# Substitutions in a nanobody against Tenascin-R

The target is a fibronectin type-III domain of human Tenascin-R, an extracellular matrix protein of the central nervous system.

Target sequence: APKNLRVGSRTATSLDLEWDNSEAEVQEYKVVYSTLAGEQYHEVLVPRGIGPTTRATLTDLVPGTEYGVGISAVMNSQQSVPATMNARTELD

Starting nanobody: QLQLVESGGGLVQAGGSMRLSCAASGTIVLFVMGWHRQAPGKQRELVAKIRRSTPSYDDSVKGRFTISRDNTKNTVYLQMNSLKVEDTAVYYCAAAFLTGTGWDYWGQGTQVTVSS

Structure prediction before any mutation:
Amino acid sequence: APKNLRVGSRTATSLDLEWDNSEAEVQEYKVVYSTLAGEQYHEVLVPRGIGPTTRATLTDLVPGTEYGVGISAVMNSQQSVPATMNARTELD
Amino acid sequence: QLQLVESGGGLVQAGGSMRLSCAASGTIVLFVMGWHRQAPGKQRELVAKIRRSTPSYDDSVKGRFTISRDNTKNTVYLQMNSLKVEDTAVYYCAAAFLTGTGWDYWGQGTQVTVSS
Repeated sequence: APKNLRVGSRTATSLDLEWDNSEAEVQEYKVVYSTLAGEQYHEVLVPRGIGPTTRATLTDLVPGTEYGVGISAVMNSQQSVPATMNARTELD
Repeated sequence: QLQLVESGGGLVQAGGSMRLSCAASGTIVLFVMGWHRQAPGKQRELVAKIRRSTPSYDDSVKGRFTISRDNTKNTVYLQMNSLKVEDTAVYYCAAAFLTGTGWDYWGQGTQVTVSS
């Protein structure tokens, strides 16, 4: 699983995510997110960042809303156990 | 490490009702949640699952059992109506990541005993 998943900056409609890179063989991650009611479910693939961490910005989010976020490392045909967290957007 | 704890099991007469609860230690919105059961001497079987808001059921319980979830409380429920003696089993809550291929997390189980 990706480690140290955390939220950096945020706005009313976006969340910046950052996590520590997994093993060197991992070249991409699958990011999934949804409101806690299960609305606005999305899946995106994010290429591994060059340095020690990978970042992704979730956009078009609803203000003042808590989201569940999960990140799995993808390696060939296998996915890691996800790192998960909740994060809330700012109020509008 | 998501932890799952079942509650609500016990003894009930045939034809009765019972509601099981499964409390999770973290967010469940990104998981398919399910209830499995294992009767003595039998293999564990999936009884019901809910993917986001869409439930599905084993034929043996369809129309009698209802799975539901409350993602704000990280809780999953199994409402069991018209219980039969053959529903007697240990019931397990389980979670599978939406994009994964298997049930990754399991509770320790709660006993349901249906007496005639």

The site spans the target's strand residues Val32 to Thr35, Gly68 to Ser72 and Thr84 to Asn86, along with loop residues Leu36 to Tyr41, Gln79, Val81 and Pro82. The nanobody meets it mainly through its three binding loops, CDR1, CDR2 and CDR3. Numbering is sequential along each chain and follows no antibody scheme.

Every structure and every effect on binding described here comes from computational prediction, and none is measured. Each candidate makes one substitution in the running best, which at first is the starting nanobody.

## Phenylalanine 97 to histidine

Does changing phenylalanine 97 to histidine maintain, raise or lower predicted binding? It lowers it. Phe97, in CDR3, rests against the target's Val32, Gly70 and Pro82, whereas the histidine candidate has no reliable placement on the target. A smaller, more polar ring probably suits this nonpolar patch less well.

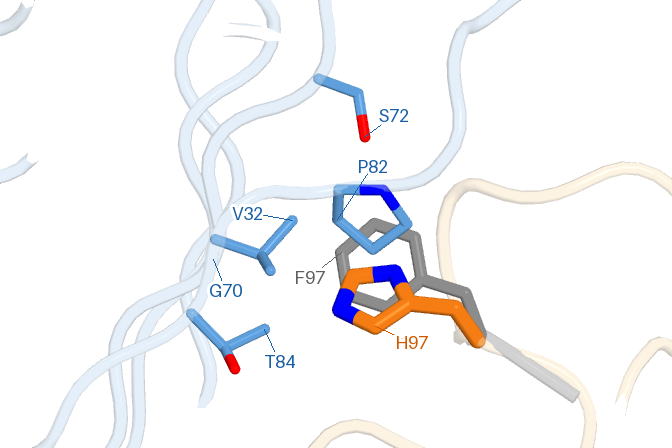
Phenylalanine 97 (gray) to histidine (orange), with the target's Val32, Gly70 and Pro82 in blue. In every panel, a dashed line is a polar contact in that particular model; the text goes by what most predictions agree on, which may be fewer bonds.

## Leucine 30 to serine

Does binding get worse or better with leucine 30 to serine? Far worse, according to the prediction. Leu30, in CDR1, lies across two target strands at Val32, Tyr33, Gly68 and Val69. With serine, the nanobody's position becomes uncertain, plausibly because a short polar side chain cannot cover that surface.

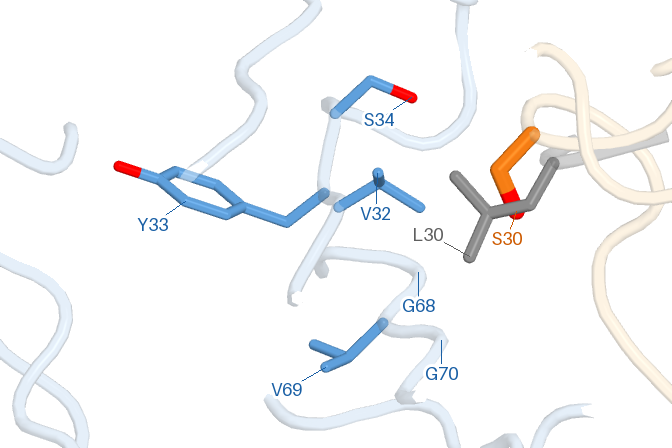
Leucine 30 to serine, beside the target's Val32, Tyr33, Gly68 and Val69.

## Valine 32 to threonine

Is this binder improved by changing its own valine 32 to threonine? It appears so; predicted binding improves, and this candidate becomes the running best. Neither side chain makes lasting contact with the target from this CDR1 position. Threonine has a similar shape with a hydroxyl in place of a methyl, but the contacts do not explain the gain.

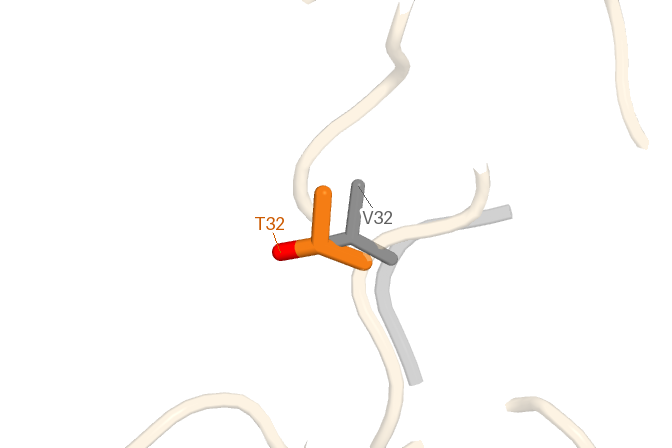
The nanobody's valine 32 to threonine, with no target residue near enough to draw.

## Leucine 30 to aspartate

Does the leucine 30 to aspartate candidate retain, exceed or fall short of the binding of the running best? It is predicted to fall far short. Leucine covers the target's Val32, Tyr33, Gly68 and Val69, while aspartate yields no dependable complex. Burying a negative charge there would likely strip it of water with little in return.

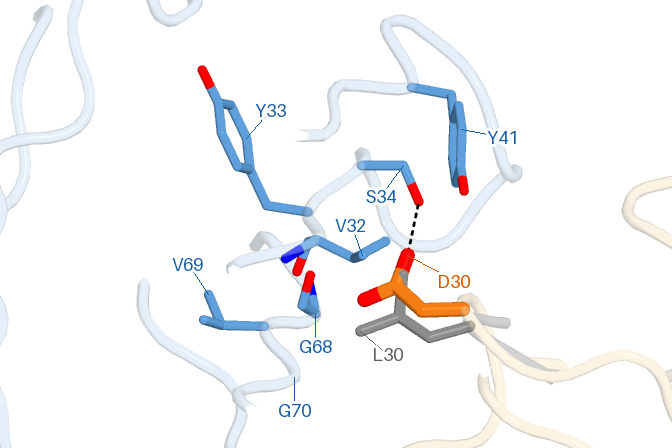
Leucine 30 to aspartate, near the target's Val32, Tyr33, Gly68 and Val69.

## Phenylalanine 97 to leucine

Is binding worse or better with phenylalanine 97 to leucine? Worse, the prediction suggests. Phenylalanine's contacts with the target's Val32, Gly70 and Pro82 give way to an uncertain binding arrangement. Since leucine is also nonpolar, the size or flat shape of the ring seems to matter.

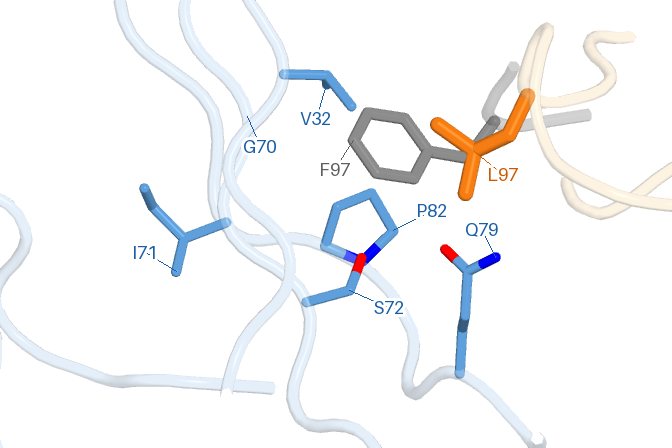
Phenylalanine 97 to leucine, with the target's Val32, Gly70 and Pro82.

## Phenylalanine 31 to lysine

Is the nanobody improved by phenylalanine 31 to lysine? It appears not; predicted binding worsens sharply. In the running best, this CDR1 ring leans on the target's Pro82 and Thr84, and the lysine candidate cannot be placed with confidence. A flexible, charged chain is probably a poor replacement for that broad nonpolar face.

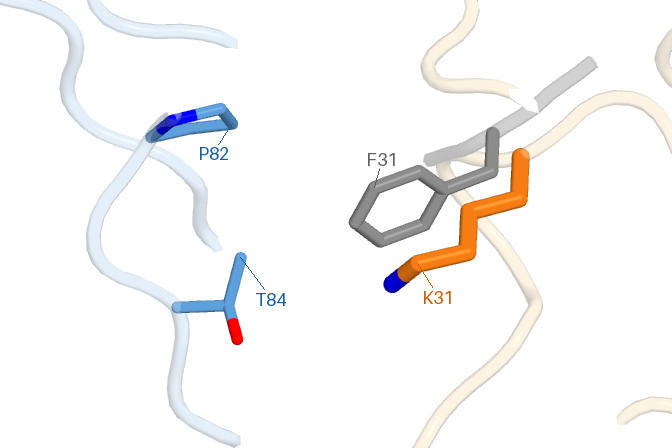
Phenylalanine 31 to lysine, next to the target's Pro82 and Thr84.

## Leucine 30 to isoleucine

Does leucine 30 to isoleucine leave binding level with, above or below that of the running best? About level, as computed, so Leu30 stays. Isoleucine still touches the target's Val32 and Val69 but trades Tyr33 and Gly68 for Thr84. Elsewhere, the nanobody's Val29, Phe97 and Asp104 reach the target's Gly68, Ser72 and Val81, respectively. A nonpolar side chain of the same size seems acceptable here, though the added contacts bring no clear advantage.

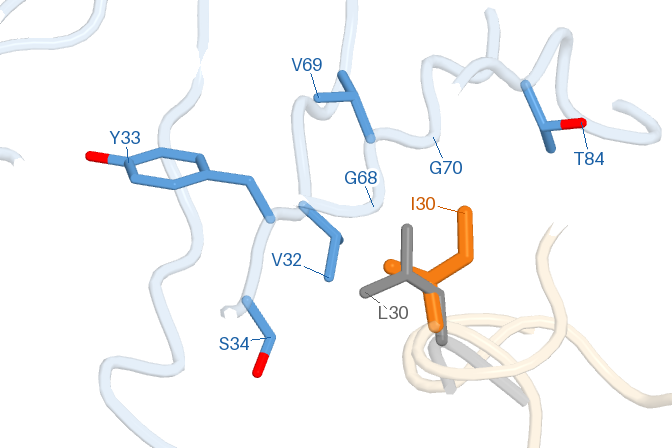
Leucine 30 to isoleucine, with the target's Val32, Val69 and Thr84.

## Arginine 51 to asparagine

Does binding get worse or better with arginine 51 to asparagine? It is expected to get worse. Neither residue holds a steady contact with the target from this CDR2 position, although the nanobody's Thr99 loses touch with the target's Glu43. The effect may be indirect, and the contacts leave its cause unclear.

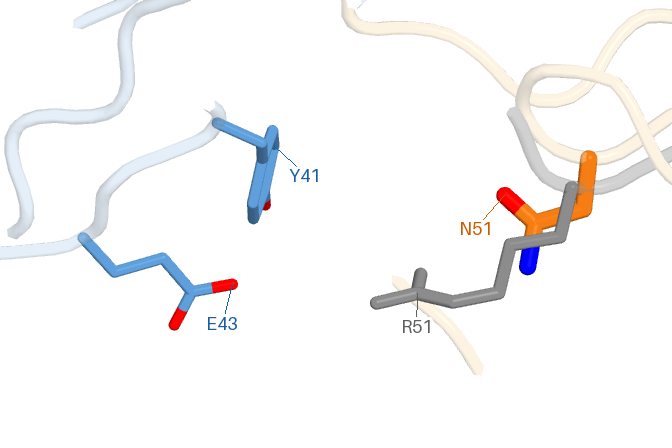
Arginine 51 to asparagine, shown with the target's Tyr41 and Glu43.

## Valine 29 to asparagine

Does valine 29 to asparagine improve this binder? Apparently not; modelled binding weakens. Val29, in CDR1, sits against the target's Leu36. Asparagine keeps that contact and adds hydrogen bonds to the target's Ser34 side chain and the backbone of Ser34 and Thr35. These may fail to repay the cost of taking an amide out of water, so more hydrogen bonds need not mean a better design.

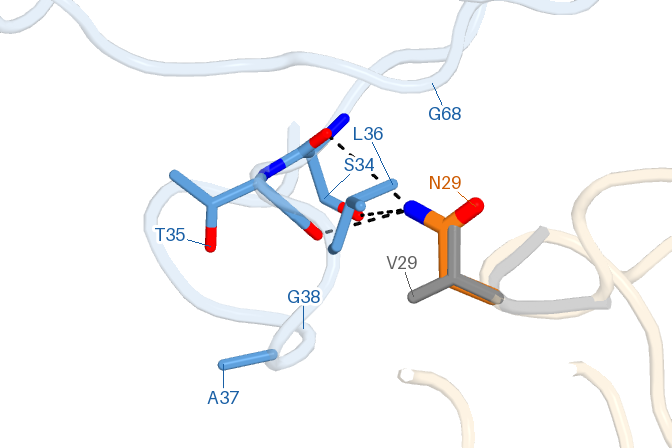
Valine 29 to asparagine, beside the target's Ser34, Thr35 and Leu36.

## Valine 29 to methionine

Does the valine 29 to methionine candidate match, surpass or trail the running best? It trails far behind in predicted binding. Valine meets the target's Leu36, but with methionine no trustworthy bound arrangement emerges. Both are nonpolar, which suggests that valine's compact, branched shape matters.

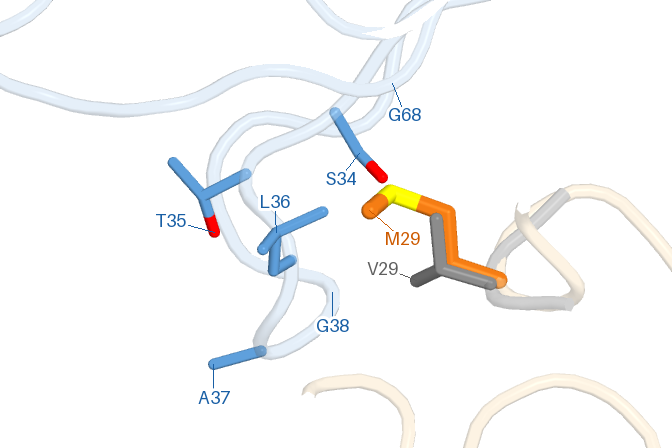
Valine 29 to methionine, near the target's Ser34, Leu36 and Gly68.

## Phenylalanine 97 to valine

Is binding worse or better after phenylalanine 97 to valine? Worse, by the prediction. The candidate's position on the target is uncertain, so its contacts cannot be described. Valine is probably too short to span the target's Val32, Gly70 and Pro82 as the ring does.

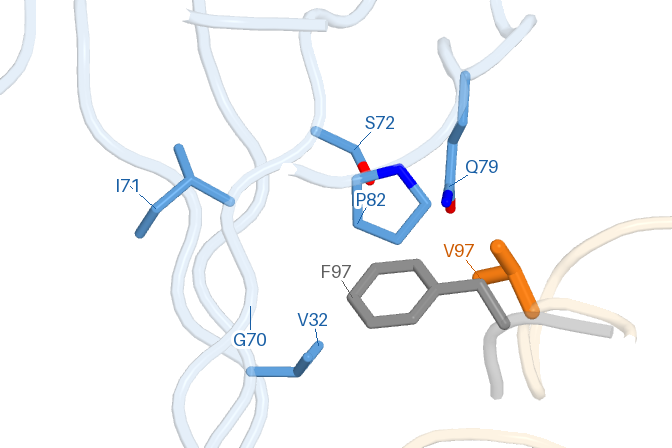
Phenylalanine 97 to valine, with the target's Val32, Gly70 and Pro82.

## Phenylalanine 97 to tyrosine

Is this binder improved by phenylalanine 97 to tyrosine? It appears so; computed binding strengthens, and Tyr97 joins Thr32 in the running best. Tyrosine stays against the target's Gly70 and Pro82 and adds a hydrogen bond to the Gly70 backbone. Contact with the target's Val32 passes from this position to the nanobody's Leu98.

Meanwhile, the nanobody's Phe31 parts from the target's Pro82, and its Thr99 from the target's Lys30 and Glu43. Keeping a six-membered aromatic ring while adding a hydroxyl with a partner seems to outweigh those losses.

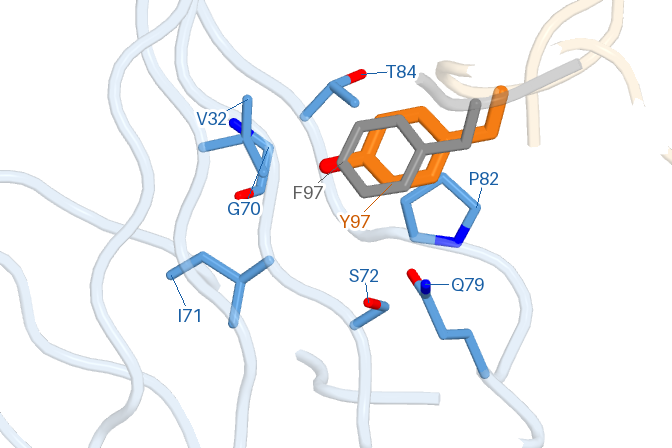
Phenylalanine 97 to tyrosine, beside the target's Val32, Gly70 and Pro82.

## Arginine 51 to tyrosine

Does the arginine 51 to tyrosine candidate retain, exceed or fall short of the binding of the running best? It is predicted to exceed it, and Tyr51 is carried forward. Where arginine has no consistent partner, tyrosine settles against the target's Tyr41. Its CDR2 neighbour Arg52 also gains hydrogen bonds to the backbone of the target's Gly38 and Glu39. The meeting of two aromatic side chains may steady CDR2 against this target loop.

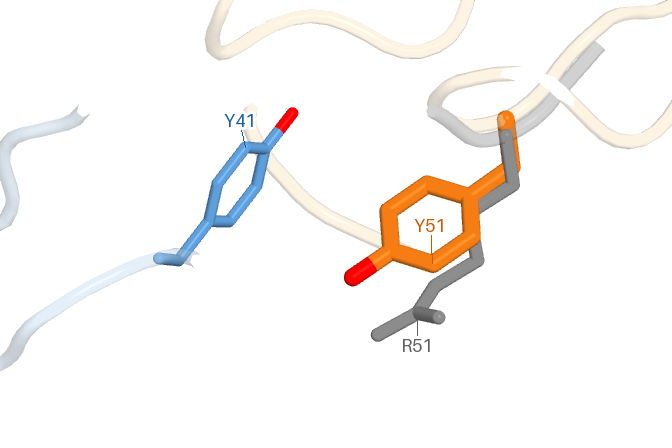
Arginine 51 to tyrosine, next to the target's Tyr41.

## Arginine 52 to tryptophan

Does binding get worse or better with arginine 52 to tryptophan? Much worse, as modelled. Tryptophan touches the target's Ser34, Gly38 and Tyr41 but lacks arginine's hydrogen bonds to the Gly38 and Glu39 backbone. The nanobody also loses the links from its Val29 backbone and Leu30 to the target's Tyr41, and from its Thr72 to the target's Leu36. The rigid, bulky ring may disturb the surrounding fit as well as removing those bonds.

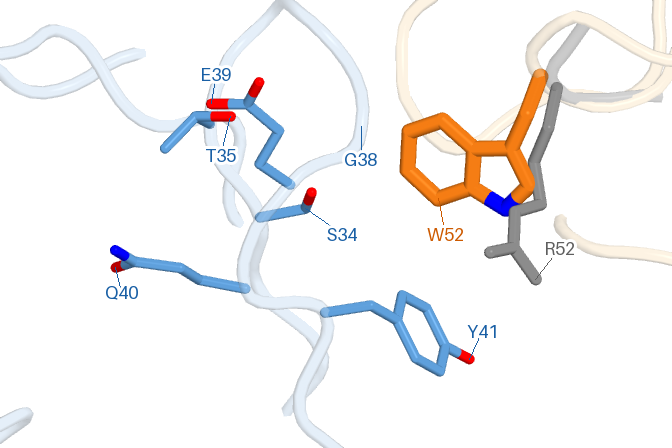
Arginine 52 to tryptophan, with the target's Ser34, Gly38, Glu39 and Tyr41.

## Tyrosine 105 to leucine

Is the nanobody improved by tyrosine 105 to leucine? It appears not; predicted binding drops steeply. Tyr105, in CDR3, only grazes the target's Val81 and Pro82, and leucine makes no lasting contact. Further off, the nanobody's Arg52 loses its bonds to the target's Gly38 and Glu39, and its Thr72 leaves the target's Leu36. So light a direct contact hardly explains the drop; the tyrosine may help hold the nanobody's loops in position.

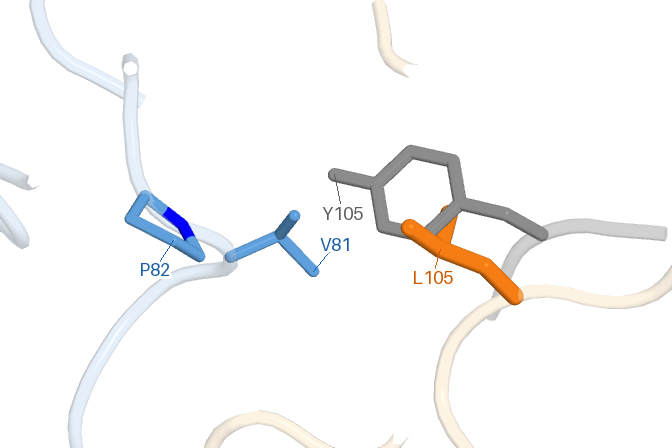
Tyrosine 105 to leucine, near the target's Val81 and Pro82.

## Valine 29 to methionine, alongside Tyr51 and Tyr97

With Tyr51 and Tyr97 now in the nanobody, does valine 29 to methionine maintain, raise or lower predicted binding? It again lowers it greatly. Methionine touches the target's Ser34 and Gly68 as well as Leu36, but valine's backbone hydrogen bond to the target's Tyr41 is gone. The nanobody's Leu30, Arg52 and Asn71 also lose contacts with the target's Tyr41, Glu39 and Leu36, respectively. The longer chain plausibly pushes its surroundings out of alignment.

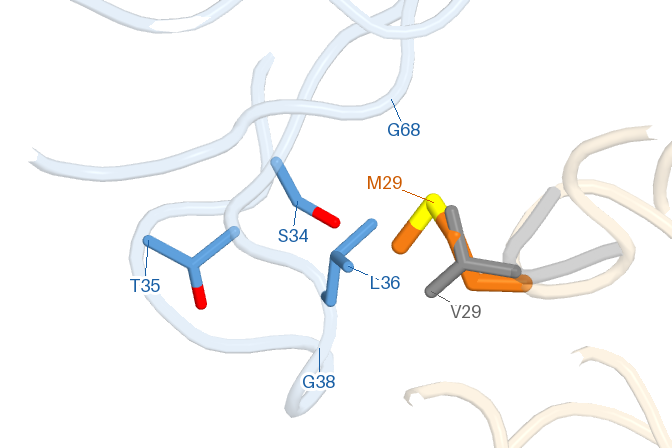
Valine 29 to methionine, with the target's Ser34, Leu36 and Gly68.

## Arginine 52 to proline

Is binding worse or better with arginine 52 to proline? Worse, according to the prediction. Proline lies against the target's Gly38 and Tyr41, but it has no hydrogen bond donor to offer the backbone of Gly38 and Glu39. Losing arginine's bonds is the likely cost. Other contacts survive, which may explain why the setback is smaller than with tryptophan.

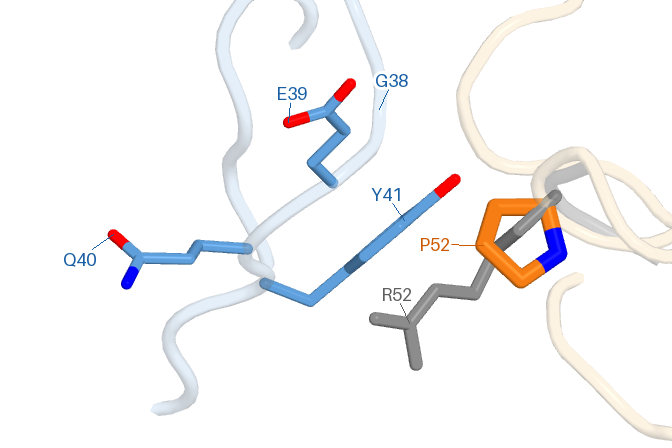
Arginine 52 to proline, beside the target's Gly38, Glu39 and Tyr41.

## Tyrosine 105 to isoleucine

Does tyrosine 105 to isoleucine improve this binder? Apparently not; computed binding is far worse. The faint contact with the target's Val81 and Pro82 disappears. The nanobody's Arg52 again loses its bonds to the target's Gly38 and Glu39, and its Leu98 separates from the target's Val32. Leucine and isoleucine fare alike, suggesting a supporting role for tyrosine that branched aliphatic chains cannot fill.

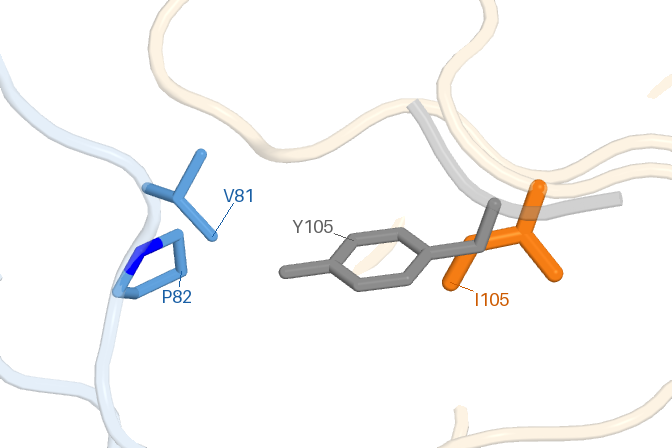
Tyrosine 105 to isoleucine, with the target's Val81 and Pro82.

## Tyrosine 51 to asparagine

Does the tyrosine 51 to asparagine candidate match, surpass or trail the running best? It trails in predicted binding. The target's Tyr41 loses its contacts with the nanobody's position 51, Leu30 and Val29 backbone, and the target's Glu39 loses its bond from Arg52. The nanobody's Thr99 gains contacts with the target's Lys30, Glu43 and Gln79, but these do not appear to compensate. Tyr51 therefore seems to support a wider network around the target's Tyr41.

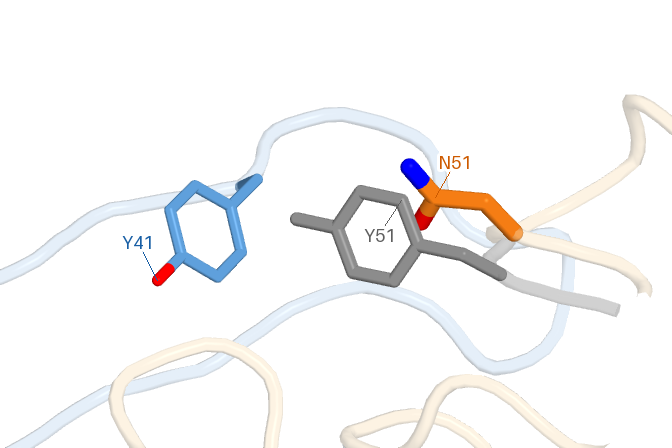
Tyrosine 51 to asparagine, next to the target's Tyr41.

## The overall best and what the predictions favor

The overall best carries valine 32 to threonine, phenylalanine 97 to tyrosine and arginine 51 to tyrosine. Its predicted binding is far better than that of the starting nanobody, and its interface is modelled with confidence.

Final nanobody: QLQLVESGGGLVQAGGSMRLSCAASGTIVLFTMGWHRQAPGKQRELVAKIYRSTPSYDDSVKGRFTISRDNTKNTVYLQMNSLKVEDTAVYYCAAAYLTGTGWDYWGQGTQVTVSS

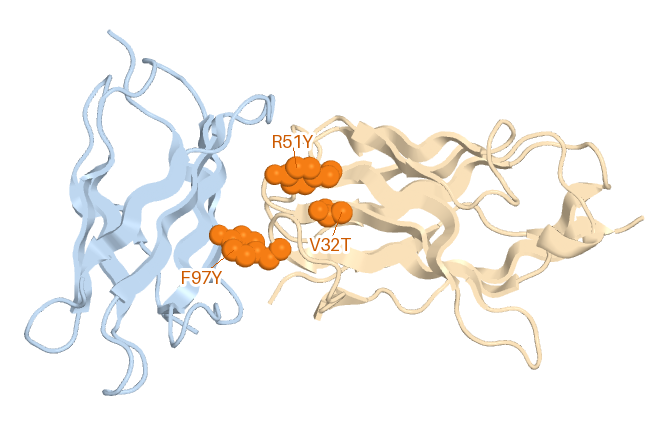
The whole final complex, with the target in pale blue, the nanobody in pale orange and the side chains that differ from the start as orange spheres.

In CDR1, the predictions favor nonpolar side chains of particular shapes: compact Val29 against the target's Leu36, leucine or isoleucine at position 30 over the target's Val32 and Val69, and Phe31 against the target's Thr84. They also prefer threonine to valine at the nanobody's position 32, for reasons the contacts do not reveal. The nanobody's Thr27 bonds to the target's Asn86, and its framework residues Asn71 and Thr72 meet the target's Leu36, though no substitution tests these positions.

In CDR2, they favor Tyr51 against the target's Tyr41, with Arg52 donating hydrogen bonds to the backbone of the target's Gly38 and Glu39. In CDR3, they favor a six-membered aromatic ring at position 97, preferably tyrosine, which can bond to the backbone of the target's Gly70. They also favor keeping Tyr105 despite its slight contact.

The predictions argue against small polar or acidic residues at the nanobody's position 30, lysine at 31, methionine or asparagine at 29, asparagine at 51, tryptophan or proline at 52, smaller side chains at 97, and leucine or isoleucine at 105.